The target was a ricin-type beta-trefoil lectin domain protein from Streptomyces.

Target sequence: MKKVRAIAGLGVAAAVMLSASPASAVDWEPGIIGFKNVHTGKCLSGSGRSVGQETCGLPVSGGSRSTDWYIAEDVNATKQNQMIRNKSTGLCLDTNGTDVYLSGCNSSDDGQLWGFNNCEGALGHGDRLLTGWNSGGVNLPVRGTVDNVDKSLWHLTTGAGCGG

Starting minibinder sequence: KKIVPYFSDVSVKGLSEEEKEEAIKEAAKKARKIVKKEFPGYKIVGEEARIIRFNPNNGDIPNVLFFFEIEEK

A model of the two together, with the target as the first chain:
């Protein structure tokens, strides 16, 4: 009889700790938000793993719009500490530096951490800004390649006016 | 023309309007130096500063974002 074979208990505890503990707790704000591009007038959209722009407010399957998002504040102690989740897909806004796409939400993934500037409309990662193009594309272009600042600015479609 | 965003770390929290203007002016000097080094064949032809309220953890620290307009010399 090996009571010390509570090794299974230790193994289970370790497995639970590894599988049950995300790097940081994500506390999603309950409100649904949309991001309208100042230049194109279209809204940031998510479909499958793709990020683009669509007419604001178009419904998608189940009454959820591809242009509906949730935001989480203070995900960690970094300067860029916001996560942005697409309501219709359940996936988070992500980047590899230039390309912007959706991935399973992971607060330990630096590419899923954003700085959003509600009043001024800047949505940034690193030293780049989320940019919407007339083609409907969205990415983080190399600095110095955008010809109109309004392509890199977004207004909340559901936000109140800003303080300040 | 081309647009260069630059995120400054300067804070304008608690500053008078005169102090805020001076802090932005000093931050702009630093930002212009960096942008000029990054884009040596270009001249800065426009500059816009925006006061951003960023990072709700530290929600009392408004920062400054610059947009520089540049064009080839």
């Amino acid at each position: 009889m090996k009571k010390v074979r509570a090794i299974a208990g230790l193994g289970v505890a370790a497995a639970v700790m590894l599988s049950a503990s995300p790097a940081s707790a994500v506390d999603w704000e309950p409100g649904i938000i949309g991001f309208k591009n100042v230049h194109t007038g279209k809204c940031l959209s998510g479909s499958g793993r793709s990020v683009g722009q669509e007419t604001c407010g178009l419904p998608v399957s189940g009454g959820s719009r591809s242009t509906d998002w949730y935001i989480a504040e203070d995900v960690n102690a970094t300067k860029q500490n916001q996560m942005i989740r697409n309501k219709s897909t359940g996936l988070c806004l992500d980047t590899n530096g230039t390309d912007v796409y959706l991935s399973g939400c992971n607060s330990s993934d630096d590419g899923q951490l954003w700085g959003f500037n509600n009043c001024e409309g800047a949505l940034g990662h690193g030293d780049r800004l989320l940019t919407g193009w007339n083609s409907g594309g969205v990415n983080l272009p190399v600095r110095g390649t955008v010809d109109n600042v309004d392509k890199s600015l977004w207004h909340l479609t559901t936000g109140a006016g800003c303080g300040g | 023309k081309k647009i260069v965003p630059y995120f400054s770390d300067v804070s304008v929290k608690g500053l008078s309007e005169e102090e805020k203007e001076e802090a932005i002016k000093e931050a702009a000097k630093k930002a212009r130096k960096i942008v000029k080094k990054e884009f040596p064949g270009y001249k800065i032809v426009g500059e816009e500063a925006r006061i951003i309220r960023f990072n709700p953890n530290n929600g009392d620290i408004p920062n400054v974002l610059f947009f520089f307009e540049i064009e080839e010399k």

All structures and binding effects described here were predicted by computation, and none was measured.

## Design 1: K2L

Lys2, in the binder's first strand, rested against the target's Gly144. For binding to the target, K2L was predicted to be beneficial, and it became the baseline. Leu2 kept the Gly144 contact and also reached Thr145, suggesting that a branched, uncharged side chain fitted this target loop better than lysine did.

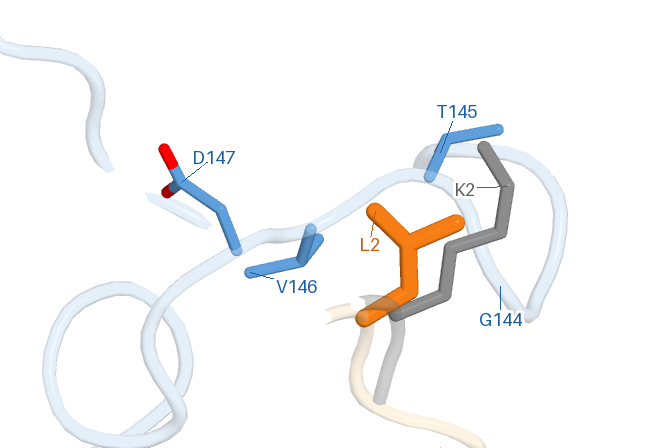
K2L beside target Gly144 to Asp147, with the old side chain in gray, the new one in orange and target residues in blue. Only one of the repeated predictions is pictured each time, with dashes for its possible hydrogen bonds; the text counts only contacts that most of the models share.

## Design 2: Y6A/D60A

The binder's Tyr6 only grazed target Arg143, as its loop residue Asp60 did target Lys79. What Y6A/D60A did to predicted binding was reduce it, and the baseline stood. Both alanines remained marginal contacts, while binder Asn55 gained a contact with target Asn81. These contacts did not explain the loss, and neither change could be blamed alone.

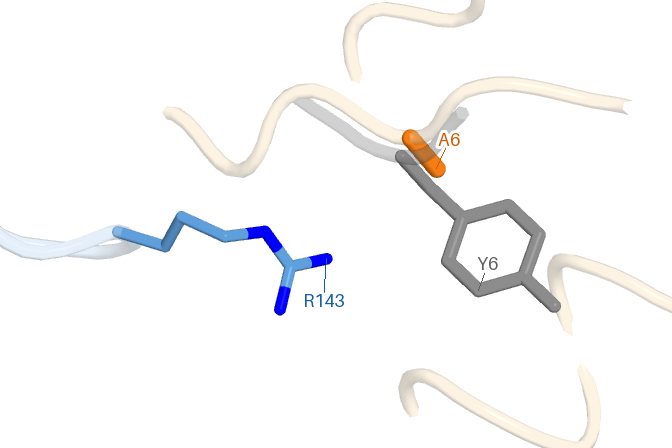
Y6A near target Arg143.

## Design 3: I51L/F67L

Ile51, in the binder's second strand, brushed target Asn117 and Glu120. Phe67, in the third, lay against target Leu129, Val149 and Leu153. The I51L/F67L mutant looked like a step backward in the prediction and was dropped. Leu51 made a backbone hydrogen bond to Asn117, but Leu67 held only Val149, and binder Ile3 lost target Asn148. Leucine probably covered the hydrophobic patch less fully than the ring had, although the two changes were not separated.

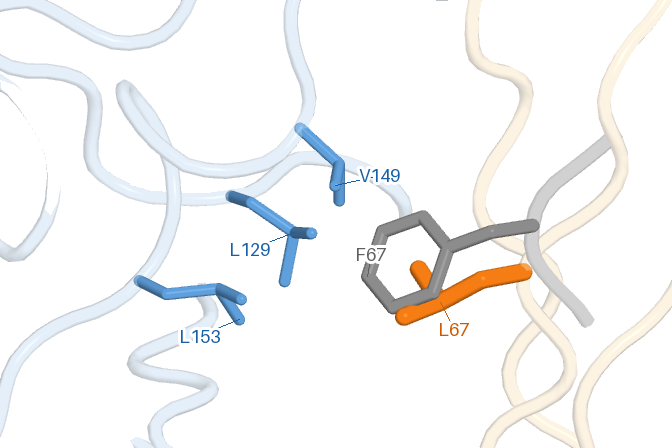
F67L with target Leu129, Val149 and Leu153.

## Design 4: D9Q

Asp9, in the binder's first strand, had no steady partner on the target. As a result of D9Q, predicted affinity was gained, and the baseline became K2L/D9Q. Gln9 lay against target Lys79 and hydrogen-bonded to its backbone, plausibly because glutamine reaches farther than aspartate and can donate a hydrogen bond.

The binder also shifted, which may have contributed. Its Pro5 met target Ser152, and its Tyr6 gained packing and a hydrogen bond with target Asp127. In exchange, Leu2 left target Gly144, and Ile3 lost its backbone bond to that glycine and its contact with target Asn148.

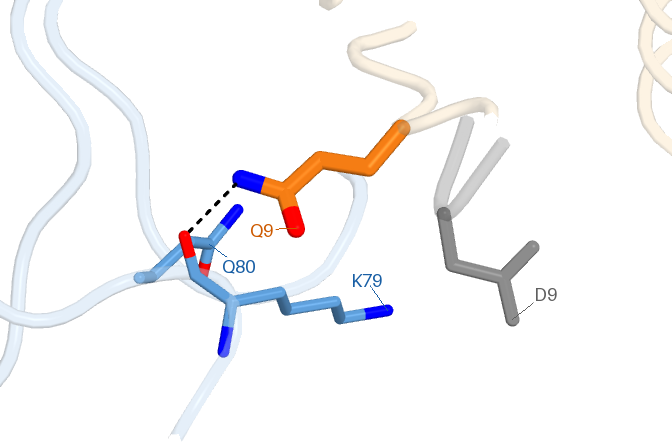
D9Q with target Lys79 and Gln80, the old binder laid onto the new pose.

## Design 5: K1N

The binder's terminal Lys1 made only glancing contact with target Val146 and Asp147. The computed affinity conferred by K1N trailed far behind that of the baseline, so lysine stayed. Asn1 was equally peripheral, but the binder moved. Its Leu2 and Ile3 regained target Gly144 and Leu2 reached Asp147, while Pro5 and Tyr6 lost target Ser152 and Asp127. This partly reversed the shift seen with D9Q and may account for the loss, though its trigger was unclear.

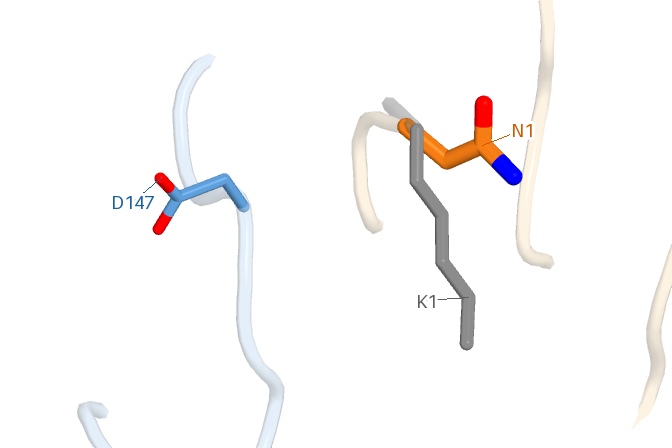
K1N near target Asp147.

## Design 6: Y6A/I70Y

Binder Tyr6 now leaned on target Asp127 and hydrogen-bonded to it, whereas Ile70, in the third strand, scarcely reached target Thr145. Y6A/I70Y seemed to diminish modelled affinity greatly and was discarded. The variant could not be placed reliably on the target. Removal of the Asp127 contact, added bulk at position 70, or both could have been responsible.

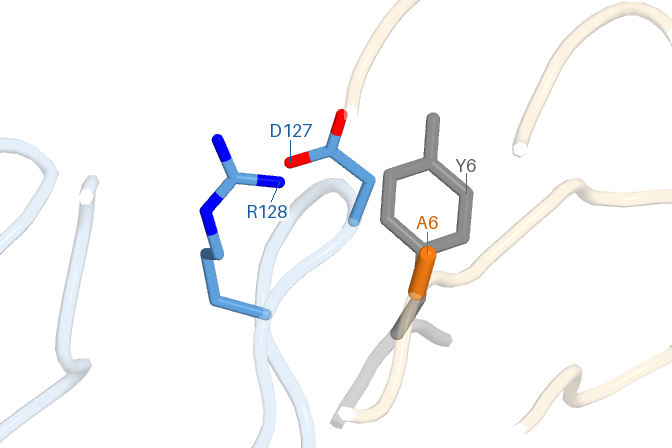
Y6A with target Asp127 and Arg128, the variant laid onto the earlier design's pose.

## Design 7: L65W

Leu65, in the binder's third strand, sat against target Ala122 and Leu129. For binding, L65W was predicted to be strongly detrimental, and leucine was retained. No dependable arrangement of the complex emerged. The indole was probably too large for a nonpolar site that leucine already fitted.

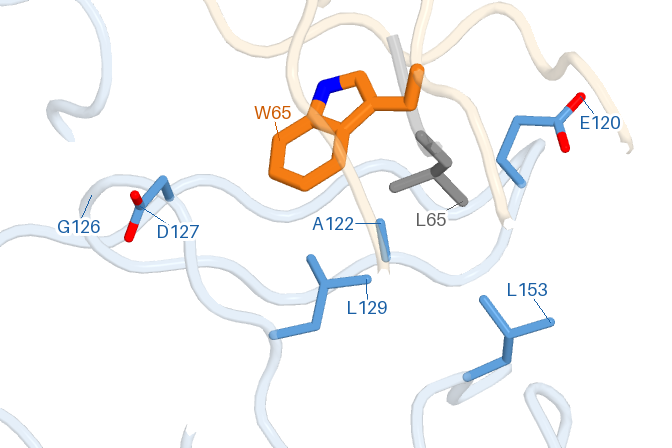
L65W among target residues including Ala122, Leu129 and Leu153.

## Design 8: I3L/L65F

Binder Ile3 paired its backbone with that of target Val146 and touched both Val146 and Val149, while Leu65 contacted target Ala122 and Leu129. Relative to the baseline, I3L/L65F sharply reduced predicted binding, and neither change was kept. The binding geometry was left uncertain. Leucine lacks the beta branching that favors a strand, and phenylalanine may have crowded position 65, as proposed for tryptophan, but their effects could not be told apart.

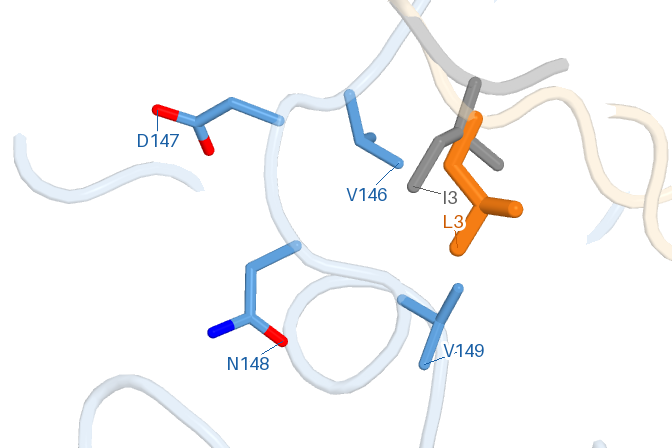
I3L with target Val146 to Val149, the variant laid onto the earlier design's pose.

## Design 9: R50K

Arg50, in the binder's second strand, lay alongside target Glu120, its salt-bridge partner in the starting design. The R50K mutant looked like a large step backward in the computation and was set aside. It yielded no trustworthy pose. Since lysine preserved the charge, arginine's longer reach or flat guanidinium group may have been what mattered.

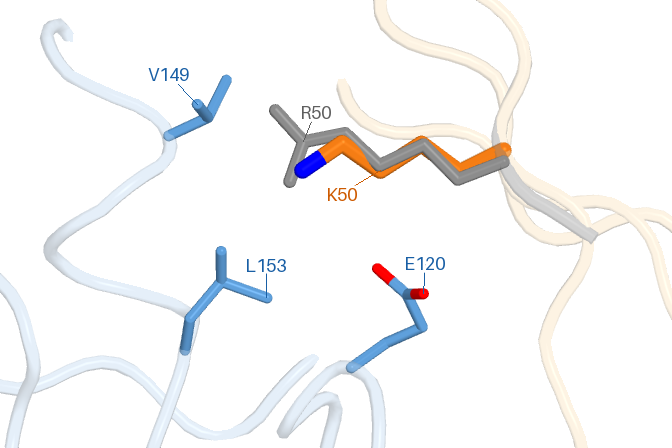
R50K with target Glu120, Val149 and Leu153.

## Design 10: P5Y/Y6E

In the binder's first strand, Pro5 nestled against target Val146 and Ser152, and Tyr6 engaged target Asp127. As a result of P5Y/Y6E, much predicted affinity was lost, leaving the baseline unchanged. New contacts could not be assigned with confidence. Tyrosine may have overfilled the proline's site, and glutamate may have been repelled by Asp127, but neither change was tried alone.

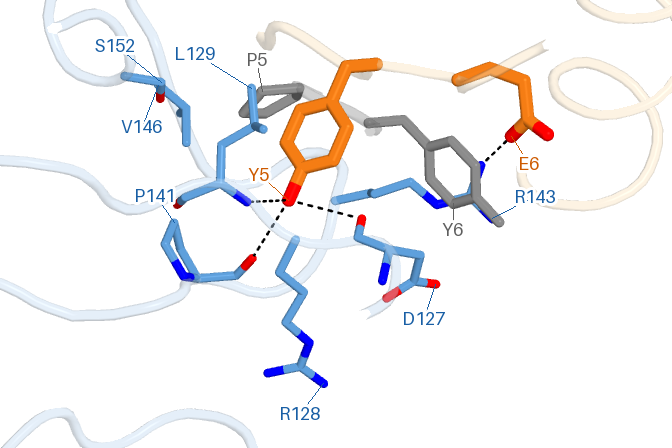
P5Y/Y6E among target residues including Asp127, Val146 and Ser152.

## Design 11: V4A

Binder Val4 only skimmed target Gly144 and Thr145. The affinity expected from V4A fell far short of the baseline's, so valine remained. The variant had no well-defined placement, and such slight contacts did not explain so large an effect. Valine might instead have supported the first strand or the binder's own fold.

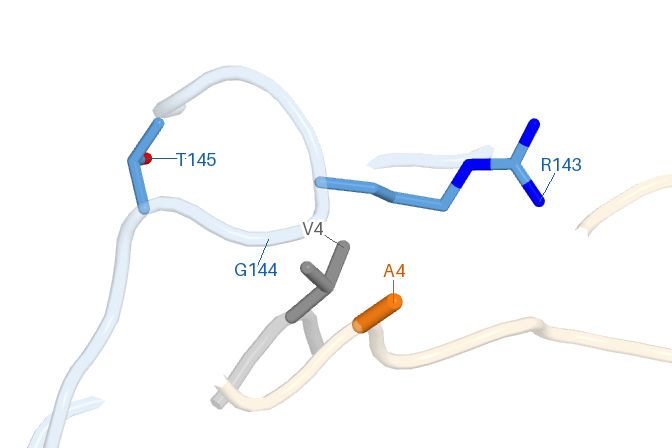
V4A beside target Arg143, Gly144 and Thr145.

## Design 12: P5E

Binder Pro5, in contact with target Val146 and Ser152, was next changed alone. P5E seemed to weaken predicted affinity severely and was not adopted. The complex could not be modelled reliably. Together with the design containing P5Y, this suggested a site suited to a compact, uncharged residue, or a need for proline's constrained backbone.

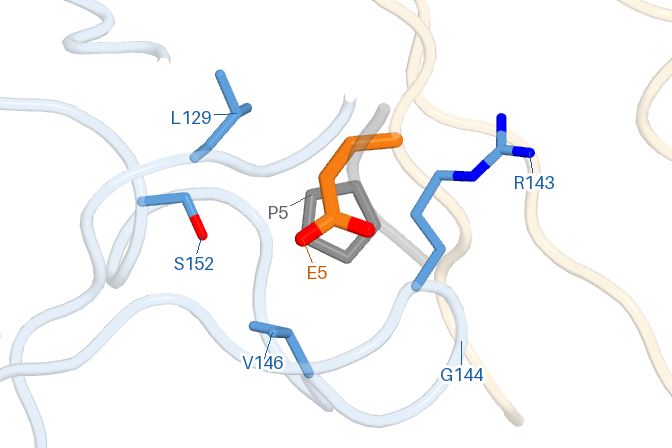
P5E among target residues including Leu129, Val146 and Ser152.

## Design 13: R53L

Arg53, in a binder loop, lightly touched target Asn117 and Gly164. For binding to the target, R53L was computed to be highly detrimental, and arginine stayed. The pose shifted, and Leu53 made a backbone hydrogen bond to Asn117, which left the loss unexplained. One possibility was that arginine's charge had complemented the target's carboxyl terminus at Gly164.

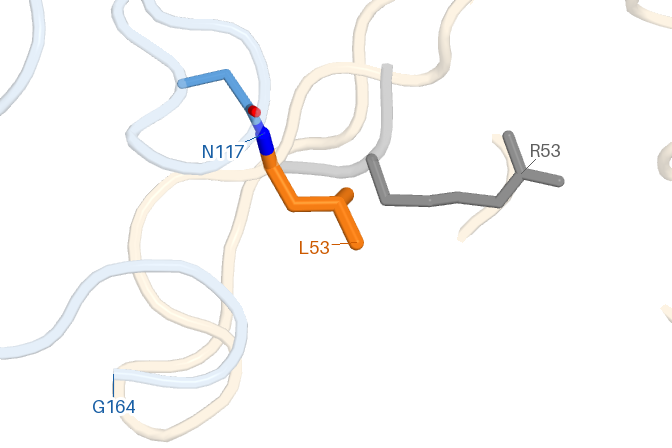
R53L with target Asn117 and Gly164.

## Design 14: F39Y/F67L

The binder's loop residue Phe39 covered target Arg143, Gly144 and Thr145, while Phe67 met target Leu129 and Val149. What F39Y/F67L did to modelled binding was reduce it steeply, and both phenylalanines were kept. No convincing pose was found. F67L had now appeared in two losing designs, which cast suspicion on it, but the added hydroxyl at position 39 could also have been costly.

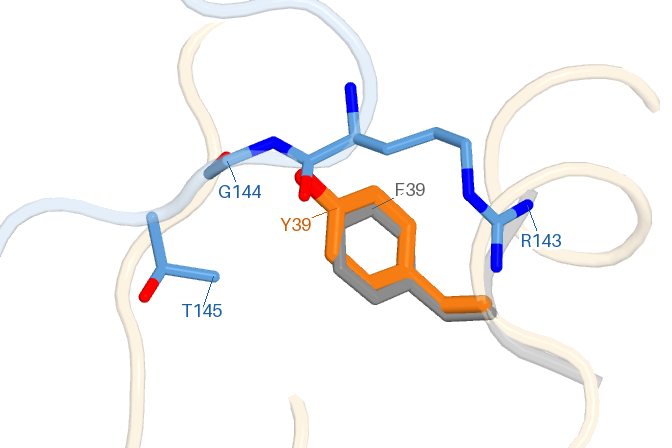
F39Y with target Arg143 to Thr145, the variant laid onto the earlier design's pose.

## Design 15: F67T

Binder Phe67, spanning target Leu129 and Val149, was then replaced on its own. The F67T mutant looked like a major setback for predicted binding and was rejected. Its position on the target was unresolved. A small, polar threonine presumably could not cover the hydrophobic patch, a reading consistent with both designs containing F67L.

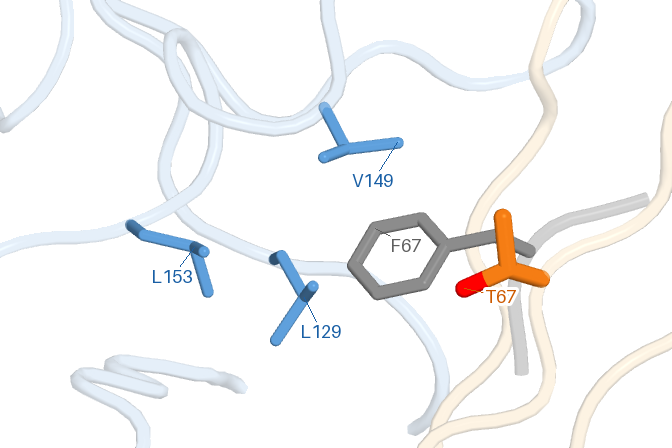
F67T with target Leu129, Val149 and Leu153, the variant laid onto the earlier design's pose.

## Design 16: Y6M/F7M

Binder Tyr6 touched and hydrogen-bonded to target Asp127. Its neighbor Phe7 paired backbones with Asp127 and contacted target Gly124, Asp127, Arg128 and Leu129. With Y6M/F7M, predicted affinity was gained, and both changes joined the baseline.

Met6 still touched Asp127, without the hydrogen bond. Met7 kept the backbone pairing and the packing against Gly124 and Leu129, and binder Glu38 gained a hydrogen bond to the backbone of target Arg143. Flexible methionines may have settled against this surface more easily than rigid rings, though neither could be credited alone.

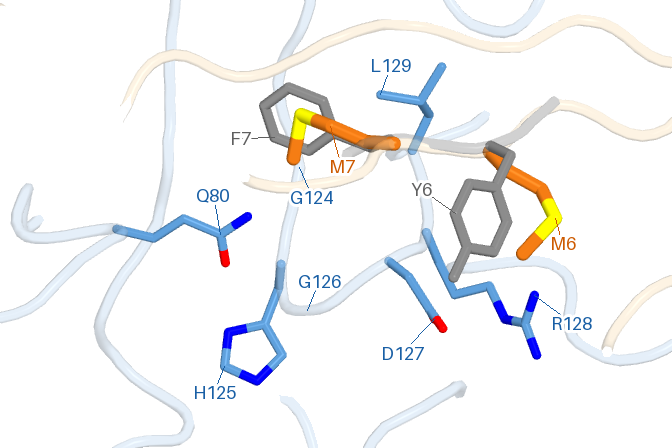
Y6M/F7M with target Gln80 and Gly124 to Leu129.

## Design 17: N63D

Asn63, in the binder's third strand, was at the fringe of target Gln80. The predicted affinity conferred by N63D roughly equalled that of the baseline, which was retained. Asp63 had no steady target contact, although binder Arg50 regained contact with target Glu120. Position 63 probably lay too far out for the added charge to matter.

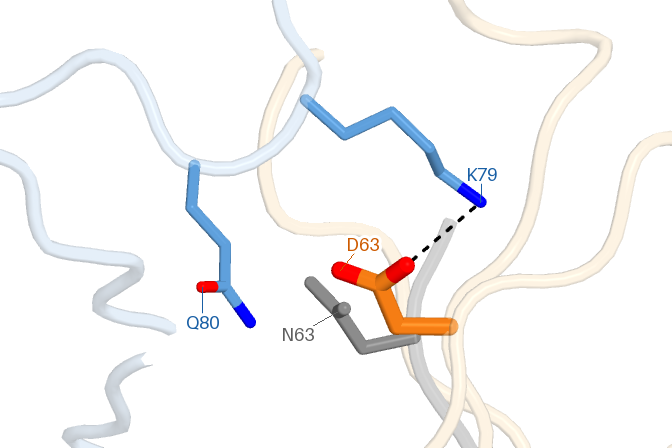
N63D near target Lys79 and Gln80.

## Design 18: N57R

Asn57, in a binder loop, made no consistent contact with the target. N57R seemed to leave computed affinity essentially intact and was not carried forward. Arg57 formed a salt bridge with target Glu29 and lay against target Glu73. The cost of desolvating and ordering a long, exposed side chain may have cancelled the attraction.

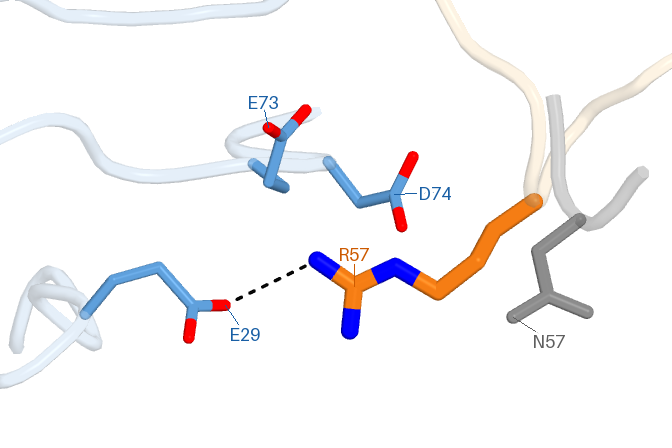
N57R with target Glu29, Glu73 and Asp74.

## What the target favored

The best design carried K2L/Y6M/F7M/D9Q and was predicted, with a confidently modelled interface, to bind far better than the starting design.

Final sequence: KLIVPMMSQVSVKGLSEEEKEEAIKEAAKKARKIVKKEFPGYKIVGEEARIIRFNPNNGDIPNVLFFFEIEEK

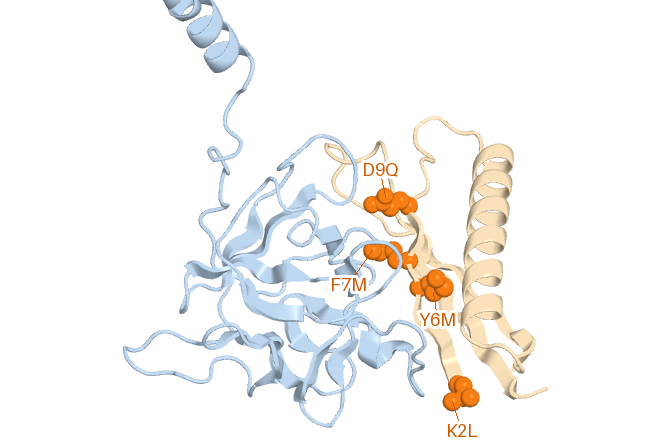
The whole final complex, with the target in pale blue, the binder in pale orange and side chains that differ from the start as orange spheres.

The predictions favored a binder whose first strand made backbone hydrogen bonds to two target loops, from Ile3 to Val146 and from Met7 to Asp127. Along that strand they preferred leucine at position 2, beta-branched residues at 3 and 4, compact proline at 5, the flexible methionine pair at 6 and 7, and a neutral glutamine at 9 reaching target Lys79. Alongside it, the binder's medium-sized Leu65 and aromatic Phe67 covered the hydrophobic surface of target Ala122, Leu129 and Val149. Binder Phe39 lay over target Arg143 to Thr145, and the acidic Glu38 of the binder's helix formed a salt bridge with target Arg128.

The predictions argued against aromatic bulk at binder position 65, smaller side chains at 4 and 67, and large or charged ones at 5. They also favored keeping the binder's Lys1, Arg50 and Arg53, whose replacement was costly despite their modest contacts. Extra charges at the periphery brought no predicted gain, even when one formed a salt bridge.